The target is a peptidylprolyl isomerase from Gammaproteobacteria, possibly just one domain of it.

Target sequence: MTPITVNHKEIPEAIIGQEMQYHPAASRQEAWQRAAEALVLRELLLQEAHREAVAQVDNDEAELIDLLLARVLRVEEPQTEACEAFYAAQRHRFVGPDNAPLTFEQVDALIRAELQARALRQALTDYLKGLVAKADIRGIRLGQAVLPVFSLN

Starting binder sequence: MTIDGGVRVRVERYASEARSVTKLELESLRTGRRYTAFVILEKKPRKVYVAIFDEETEKLSLKIYSFESEDEKKAVLEKAREILERLLEELRR

Computed backbone of the complex, before any changes:
């Protein structure tokens, strides 16, 4: 009923309805909430991309968001010690189809990729929290766990 | 996250000077079978890793391909795509 706005820009209800198909949930109300939250976060990113002068590039919305995130998200290469600790903690996942353990040397690149993905997800979460804190968002309450459901597909 | 022929697909992509990574989380909506897959392009050394973790059996399948030229890189990446497409087709059945 109450229109959702992000910094005075309305998110159309029809668009939320279309987005629901990408957010399966136990109820229609929950799916609607997840869809609306995702669109609010997407709109925040689009507005920021335009403000940060990425708008000087004639790109579609997904490209603008990608360019913004490449510019503002900085994650360090995982340290070897962190990779070794991850391997030791997760040894049960590094077993081949023949039940033979895979060595750290065999899975090193995979572990580095996983740790970088985790760091990137955390950096995106922190960045989005900053945008939300500064934004005027109406018509919806954003949950504390909203960011785990956000997907940049 | 998308639904592709009864398979829930979540894709994460990122790149750095060291590597390009595509991570997929796959779940059959019919059977509940789940896989986590990676395609990792390491720039030095020049290798592509294709890793598929079966969430049910907890076994990791790992294939590693080396390349030297741009043409070889394209061929290896196409092989990686073929492996993932076969996995998706298996999950759709």
């Amino acid at each position: 009923m109450t229109p959702i706005t992000v910094n005075h820009k309305e998110i159309p209800e029809a668009i939320i309805g279309q987005e629901m198909q990408y957010h399966p949930a136990a109820s229609r109300q929950e799916a609607w909430q997840r869809a609306a939250e995702a669109l609010v976060l997407r709109e925040l990113l689009l507005q920021e991309a335009h403000r940060e002068a990425v708008a000087q590039v004639d790109n579609d919305e997904a490209e603008l968001i990608d360019l913004l995130l490449a510019r503002v998200l900085r994650v360090e290469e995982p340290q070897t010690e962190a990779c070794e600790a991850f391997y030791a903690a997760q040894r049960h996942r590094f077993v081949g189809p023949d039940n033979a353990p895979l060595t750290f040397e065999q899975v090193d690149a995979l572990i580095r990729a996983e740790l970088q993905a985790r760091a990137l997800r955390q950096a995106l979460t922190d960045y989005l929290k900053g945008l939300v804190a500064k934004a005027d968002i109406r018509g919806i309450r954003l949950g504390q766990a909203v960011l785990p459901v956000f997907s940049l597909n | 996250m998308t639904i592709d022929g009864g398979v829930r697909v979540r894709v994460e992509r990122y790149a750095s000077e060291a590597r390009s990574v595509t991570k997929l989380e796959l779940e059959s909506l019919r059977t509940g079978r789940r896989y986590t897959a990676f395609v990792i392009l390491e720039k030095k050394p020049r290798k592509v890793y294709v890793a598929i973790f079966d969430e049910e059996t907890e076994k990791l399948s790992l294939k590693i391909y080396s390349f030297e030229s741009e043409d070889e890189k394209k061929a290896v990446l196409e092989k990686a795509r073929e492996i993932l497409e076969r996995l998706l087709e298996e999950l759709r059945r």

Every structure and outcome here is a computer prediction, and none is a laboratory measurement.

What happens when the binder takes the swaps Ala18Phe/Glu58Arg/Leu60Pro? It ranks far lower than the starting design, and the model cannot place it reliably. The binder's Leu60 normally rests against the target's Phe94, Leu102 and Leu110 and forms a backbone hydrogen bond with Val95. Proline has no amide hydrogen and disrupts strands, making it a likelier cause than the swaps at two positions that only graze the target.

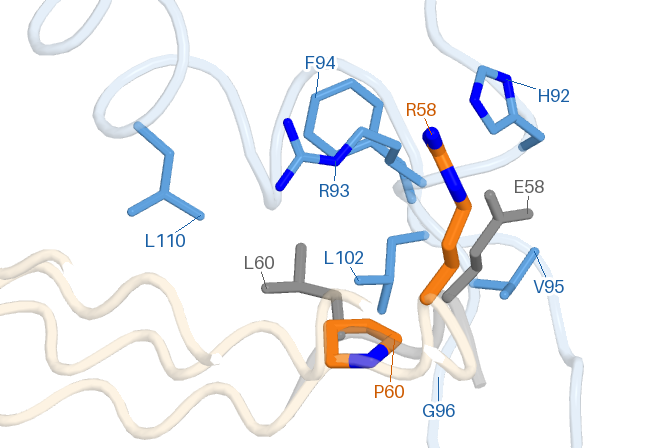
Leu60Pro and Glu58Arg near the target's Phe94, Val95 and Leu110, with old side chains gray, new ones orange and target residues blue. In every panel, a dashed line is a polar contact in that particular model; the text counts only contacts that most of the models share.

How does Lys23Asp/Glu42Asp/Leu60Val fare? Predicted affinity is much lower, again without a dependable binding position. Aspartate puts a negative charge where the binder's Lys23 paired with the target's Glu114, while the other swaps shorten side chains that lay against the target's Ala109 and the patch around Phe94. Any of these could contribute.

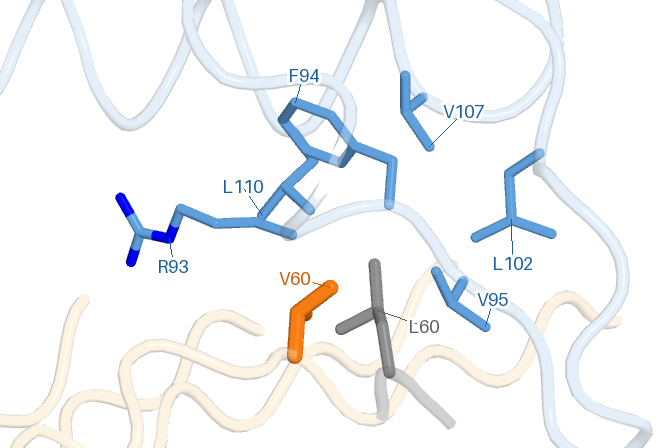
Leu60Val beside the target's Phe94, Leu102 and Leu110.

What about Met1Glu/Tyr49Glu/Glu58Arg? This variant is far less likely to bind, by the model, which settles on no clear complex. In the starting binder, Met1 makes a backbone hydrogen bond to the target's Ser151, and Tyr49 covers the target's Ala109. Replacing that ring with a charge may be costly, though the three swaps cannot be judged separately.

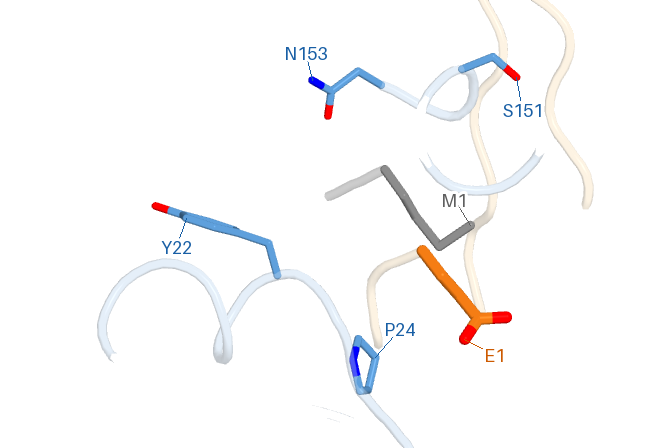
Met1Glu near the target's Tyr22 and Ser151.

What does Phe53Tyr/Leu60Gly do? It ranks far below the starting design, still the running best. The binder's Tyr53 lies against the target's Arg93 as phenylalanine did. Gly60 keeps the backbone bond to the target's Val95 but has no side chain to offer Phe94, Leu102 and Leu110, and the binder's Lys59 slips off the target's Gly96 and Pro97. The backbone bond alone appears insufficient.

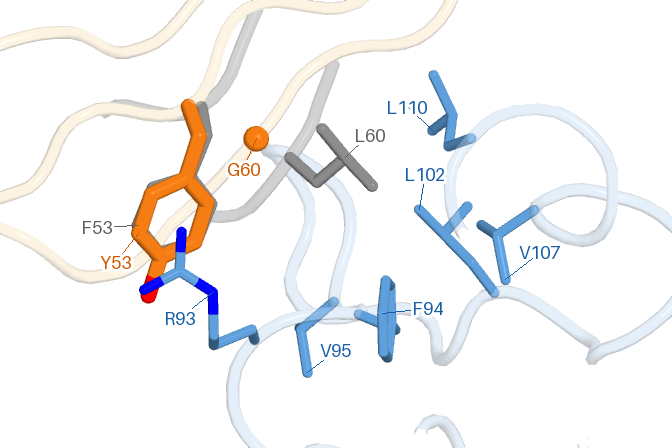
Leu60Gly and Phe53Tyr with the target's Arg93, Phe94 and Leu110.

Where does Arg8Lys/Ala18Tyr/Lys59Arg land? Predicted affinity is about unchanged, and the swaps are not kept. The binder's Arg59 preserves lysine's contacts with the target's Gly96, Pro97 and Asn99 and adds Val95, so one long, positive side chain seems to stand in for another. Binder Tyr18 now leans on the target's Glu77 with no evident benefit, and position 8 still makes no lasting contact.

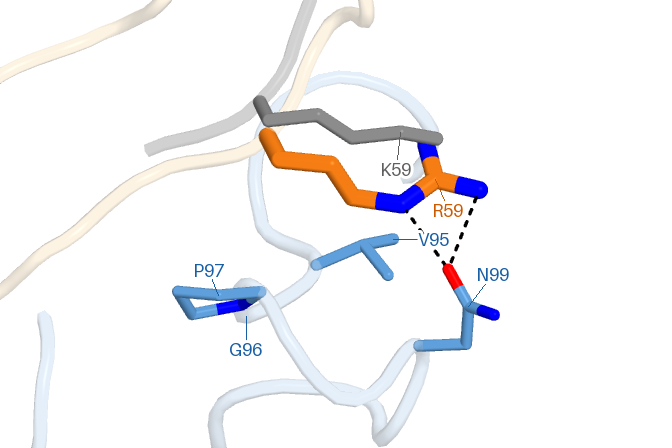
Lys59Arg along the target's Val95, Gly96, Pro97 and Asn99.

How does the model judge Lys23His/Tyr49His/Leu60Arg? It ranks lower, and the binder shifts on the target. The binder's Arg60 abandons leucine's hydrophobic contacts and backbone bond, pairing with the target's Glu114 while approaching the like-charged Arg93. Binder His23 loses lysine's salt bridge to Glu114, and His49 stays on the target's Ala109. New contacts, including a salt bridge from binder Glu25 to target Arg121, apparently fail to compensate.

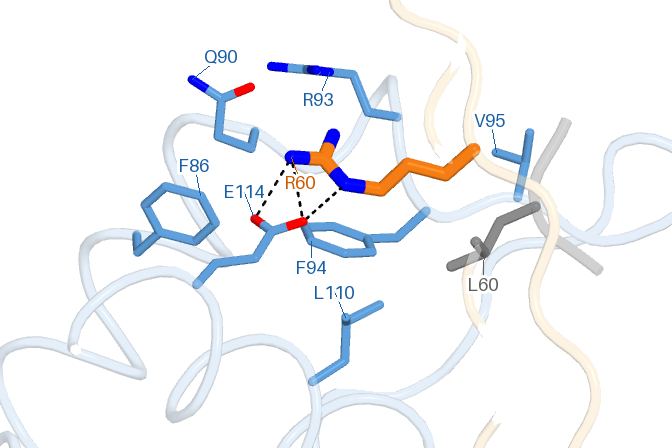
Leu60Arg among the target's Arg93, Phe94 and Glu114.

What comes of Glu12Pro/Ile64Ala? The ranking hardly moves, and the starting design stays. The binder's Pro12 gives up the salt bridge to the target's Arg121, and its Tyr14 loses a hydrogen bond to the backbone of target Ala113. Neither bond seems essential, although binder Leu62 may offset the losses by reaching target Val107. Binder Ile64 had only brushed the target's Gln106.

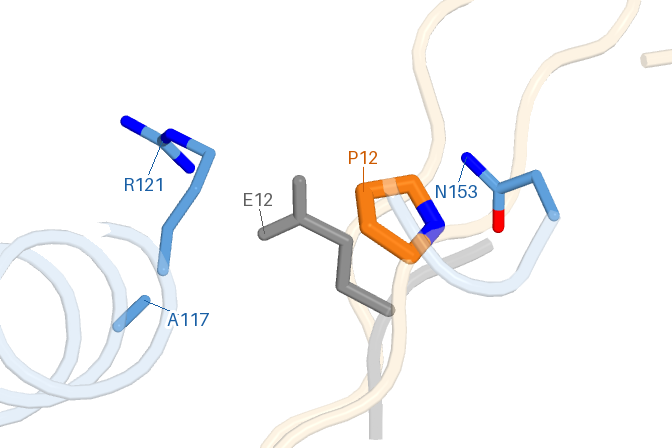
Glu12Pro near the target's Arg121 and Asn153.

And Arg10His/Leu60Ile? Predicted affinity is lower. The binder's Ile60 retains the target's Phe94 and Leu102 and the bond to Val95, but loses Leu110. Since binder Arg10 scarcely met the target, the likelier explanation is shape: isoleucine is as hydrophobic as leucine but branches closer to the backbone.

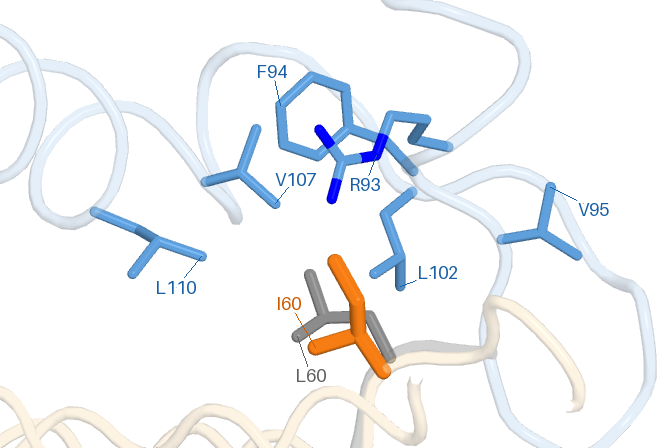
Leu60Ile facing the target's Phe94, Leu102 and Leu110.

What is the effect of Glu12Lys/Lys59Glu? The binder becomes much less likely to bind, by the model. Its Lys12 cannot pair with the target's Arg121, and its Glu59 only skims the target's loop, losing Pro97 and the hydrogen bond to Asn99. Losing the Arg121 salt bridge was tolerated earlier, which points to position 59 or to repulsion between Lys12 and Arg121.

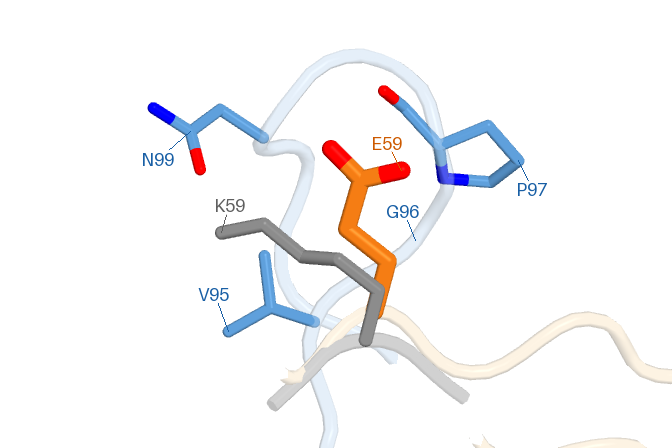
Lys59Glu beside the target's Gly96, Pro97 and Asn99.

How does Tyr14Phe/Glu25Arg compare? It ranks higher and becomes the running best. Without the hydroxyl, the binder's Phe14 trades a hydrogen bond to the backbone of target Ala113 for nonpolar contact with that residue, while staying on Gln116, Ala117 and Leu120. A plain ring may suit this largely nonpolar helix face. Binder position 25 has no stable contact before or after, but its charge reversal could still contribute.

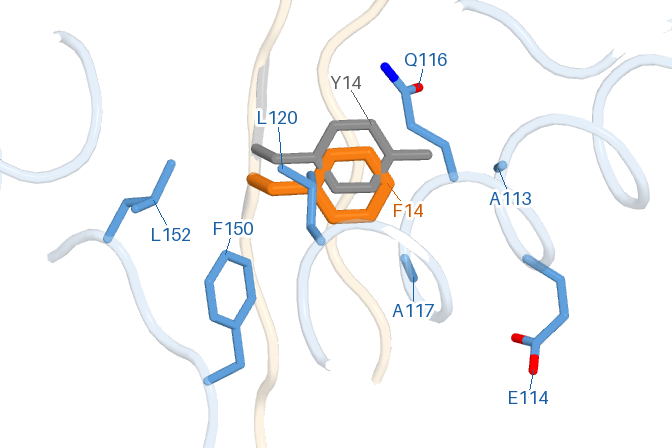
Tyr14Phe against the target's Ala113, Gln116, Ala117 and Leu120.

What does Ser16Thr do on its own? Predicted affinity is higher, and the swap is carried forward. The binder's Ser16 hydrogen bonded to the target's Gln116, whereas threonine only grazes Gln116 and Val75, so direct contacts do not explain the gain. Threonine favors strands and may steady the sheet, which would fit the new contacts of binder Arg19 with target Arg112 and binder Phe38 with target Ala113.

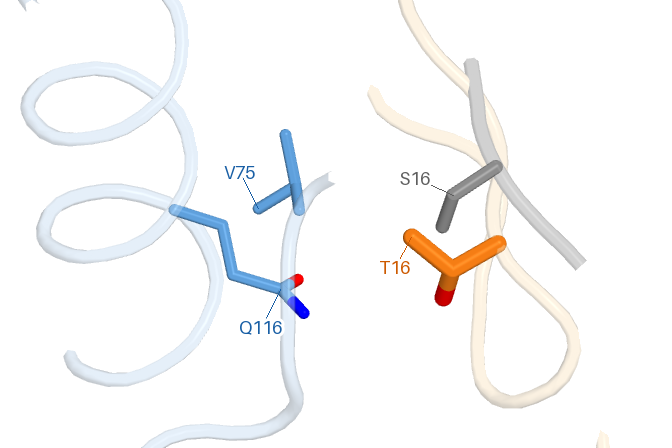
Ser16Thr near the target's Val75 and Gln116.

Where does Phe14Trp/Ile40Thr leave things? It comes out about level with the running best and is set aside. The binder's Trp14 covers the same stretch of helix and adds a hydrogen bond to the target's Gln116. The smaller, more polar Thr40 loses isoleucine's hold on the target's Leu110 and most of its contact with Ala113. A gain and a loss may cancel, or both may be minor.

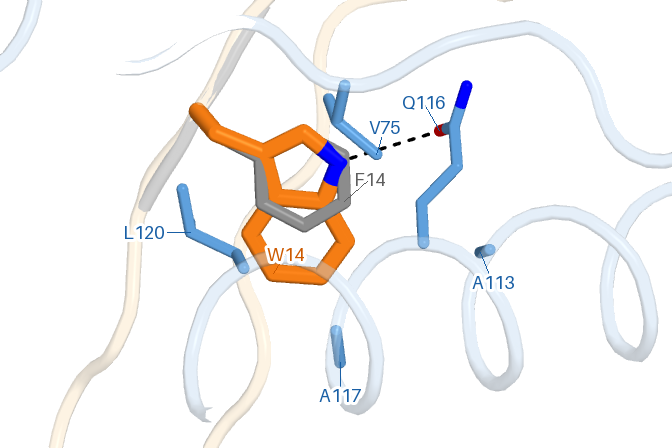
Phe14Trp over the target's Ala113, Gln116, Ala117 and Leu120.

What follows from Met1Ser/Val11Ala? Predicted affinity stays much the same, so neither swap is adopted. In the running best, the binder's Met1 and Val11 only skim the target, chiefly its tail around Ser151, and shrinking them removes little.

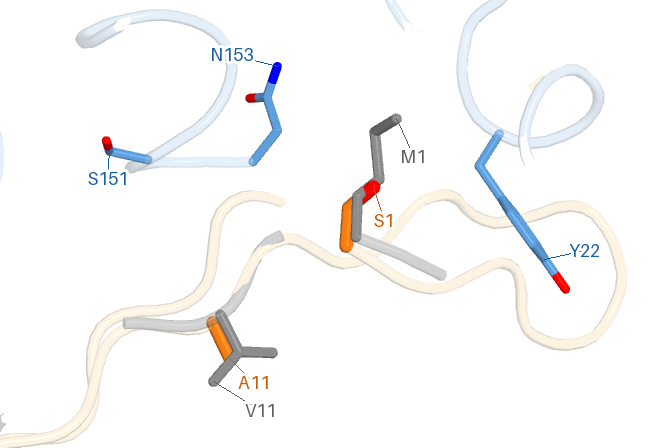
Met1Ser and Val11Ala near the target's Tyr22, Ser151 and Asn153.

What about Glu12Gln alone? It ranks about the same and is not kept. The binder's Gln12 exchanges the salt bridge to the target's Arg121 and contact with Phe150 for packing against Ala117 and a hydrogen bond to its backbone. A negative charge here appears optional.

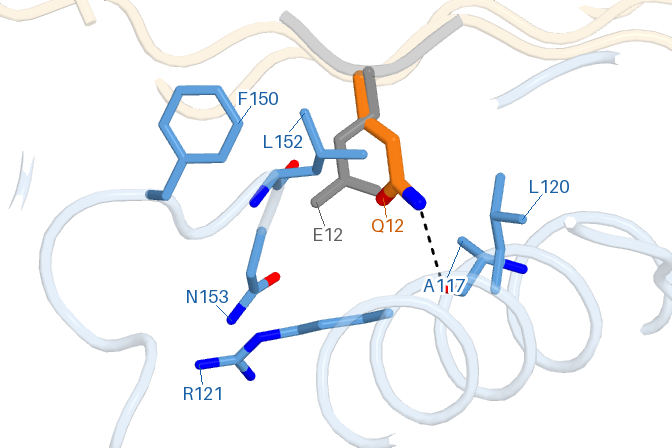
Glu12Gln among the target's Ala117, Arg121 and Phe150.

How does Met1Ser/Arg8Leu/Phe53Tyr turn out? It is more likely to bind, by the model, and takes over as the running best. The binder's Leu8 settles on the target's Tyr22 and Pro24, rings that suit a hydrophobic partner and that arginine hardly used. Binder Ser1 and Ile3 also meet Tyr22, and binder Arg10 hydrogen bonds to its backbone. Binder Tyr53 gains a hydrogen bond to target Arg93 as binder Glu55 loses its salt bridge there. The new patch plausibly explains the gain, but no swap is tested alone.

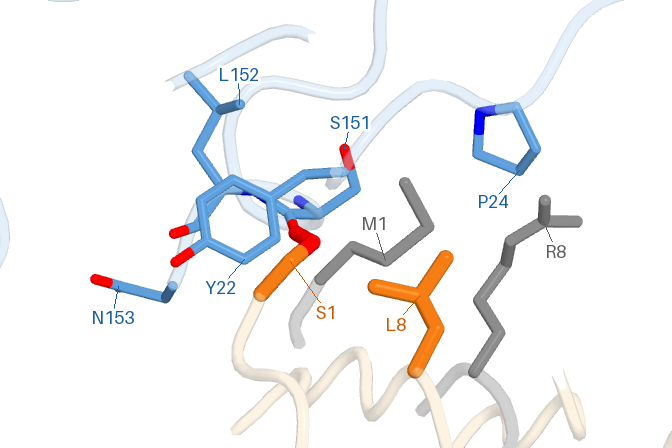
Met1Ser and Arg8Leu by the target's Tyr22 and Pro24.

What does Lys59Asn bring? Predicted affinity is essentially unchanged, and lysine stays. The binder's Asn59 remains on the target's Pro97 and hydrogen bonds to the backbone of Gly96 instead of to Asn99. This suggests that gripping the loop matters more than carrying a positive charge.

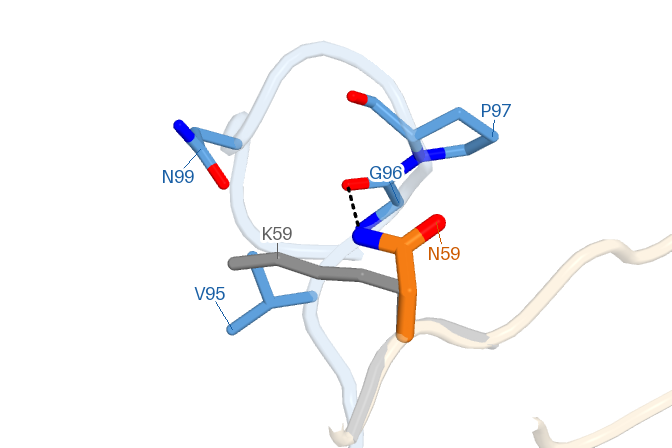
Lys59Asn beside the target's Gly96, Pro97 and Asn99.

What happens with Ser1Trp/Glu58Asn/Lys59Thr? It ranks far lower than the running best. The binder's Thr59 touches the target's Pro97 but, unlike lysine, arginine or asparagine, makes no hydrogen bond to the loop. Bulky binder Trp1 still meets the target's Tyr22, yet binder Arg10 loses its bond to that residue's backbone. Either loss could matter, while position 58 remains marginal in its contacts.

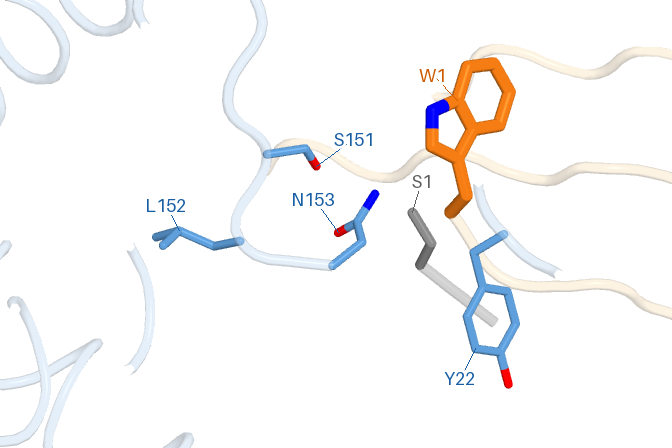
Ser1Trp near the target's Tyr22 and Ser151.

The best design overall carries Met1Ser/Arg8Leu/Tyr14Phe/Ser16Thr/Glu25Arg/Phe53Tyr. It ranks far higher than the start, and the model is confident in its interface.

Final binder sequence: STIDGGVLVRVERFATEARSVTKLRLESLRTGRRYTAFVILEKKPRKVYVAIYDEETEKLSLKIYSFESEDEKKAVLEKAREILERLLEELRR

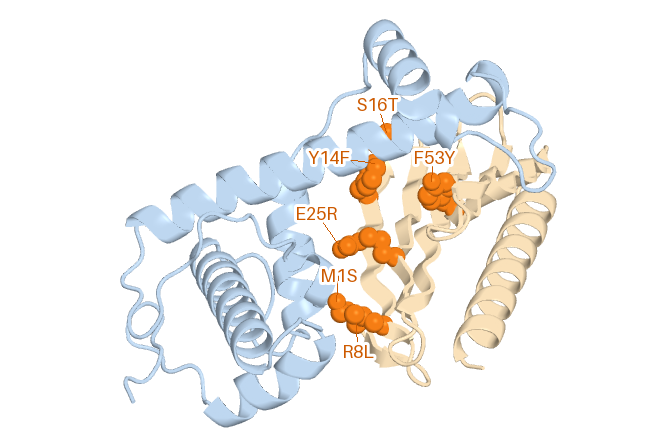
The final complex, with the target pale blue, the binder pale orange and side chains that differ from the start as orange spheres.

So what does this target want from a binder? The predictions favor leucine at binder position 60, against the target's Phe94, Leu102 and Leu110, with its backbone bonded to Val95. Next to it, they favor lysine, arginine or asparagine at 59, hydrogen bonded to the loop from Gly96 to Asn99. Along the target's helix from Ala109 to Leu120, they favor an aromatic ring at binder position 14, threonine at 16 and nonpolar cover from Phe38, Ile40 and Tyr49, with Lys23 paired to the target's Glu114. The best design also sets Ile3 and Leu8 against the target's Tyr22, and Tyr53 against its Arg93.

The predictions disfavor replacing the binder's Leu60, even with isoleucine, as well as glutamate or threonine at 59 and reversed charges at 12 or 23. Every variant that changes binder Glu58 also ranks far lower, although its contacts do not show why. All these warnings come from combined swaps, so each is an inference.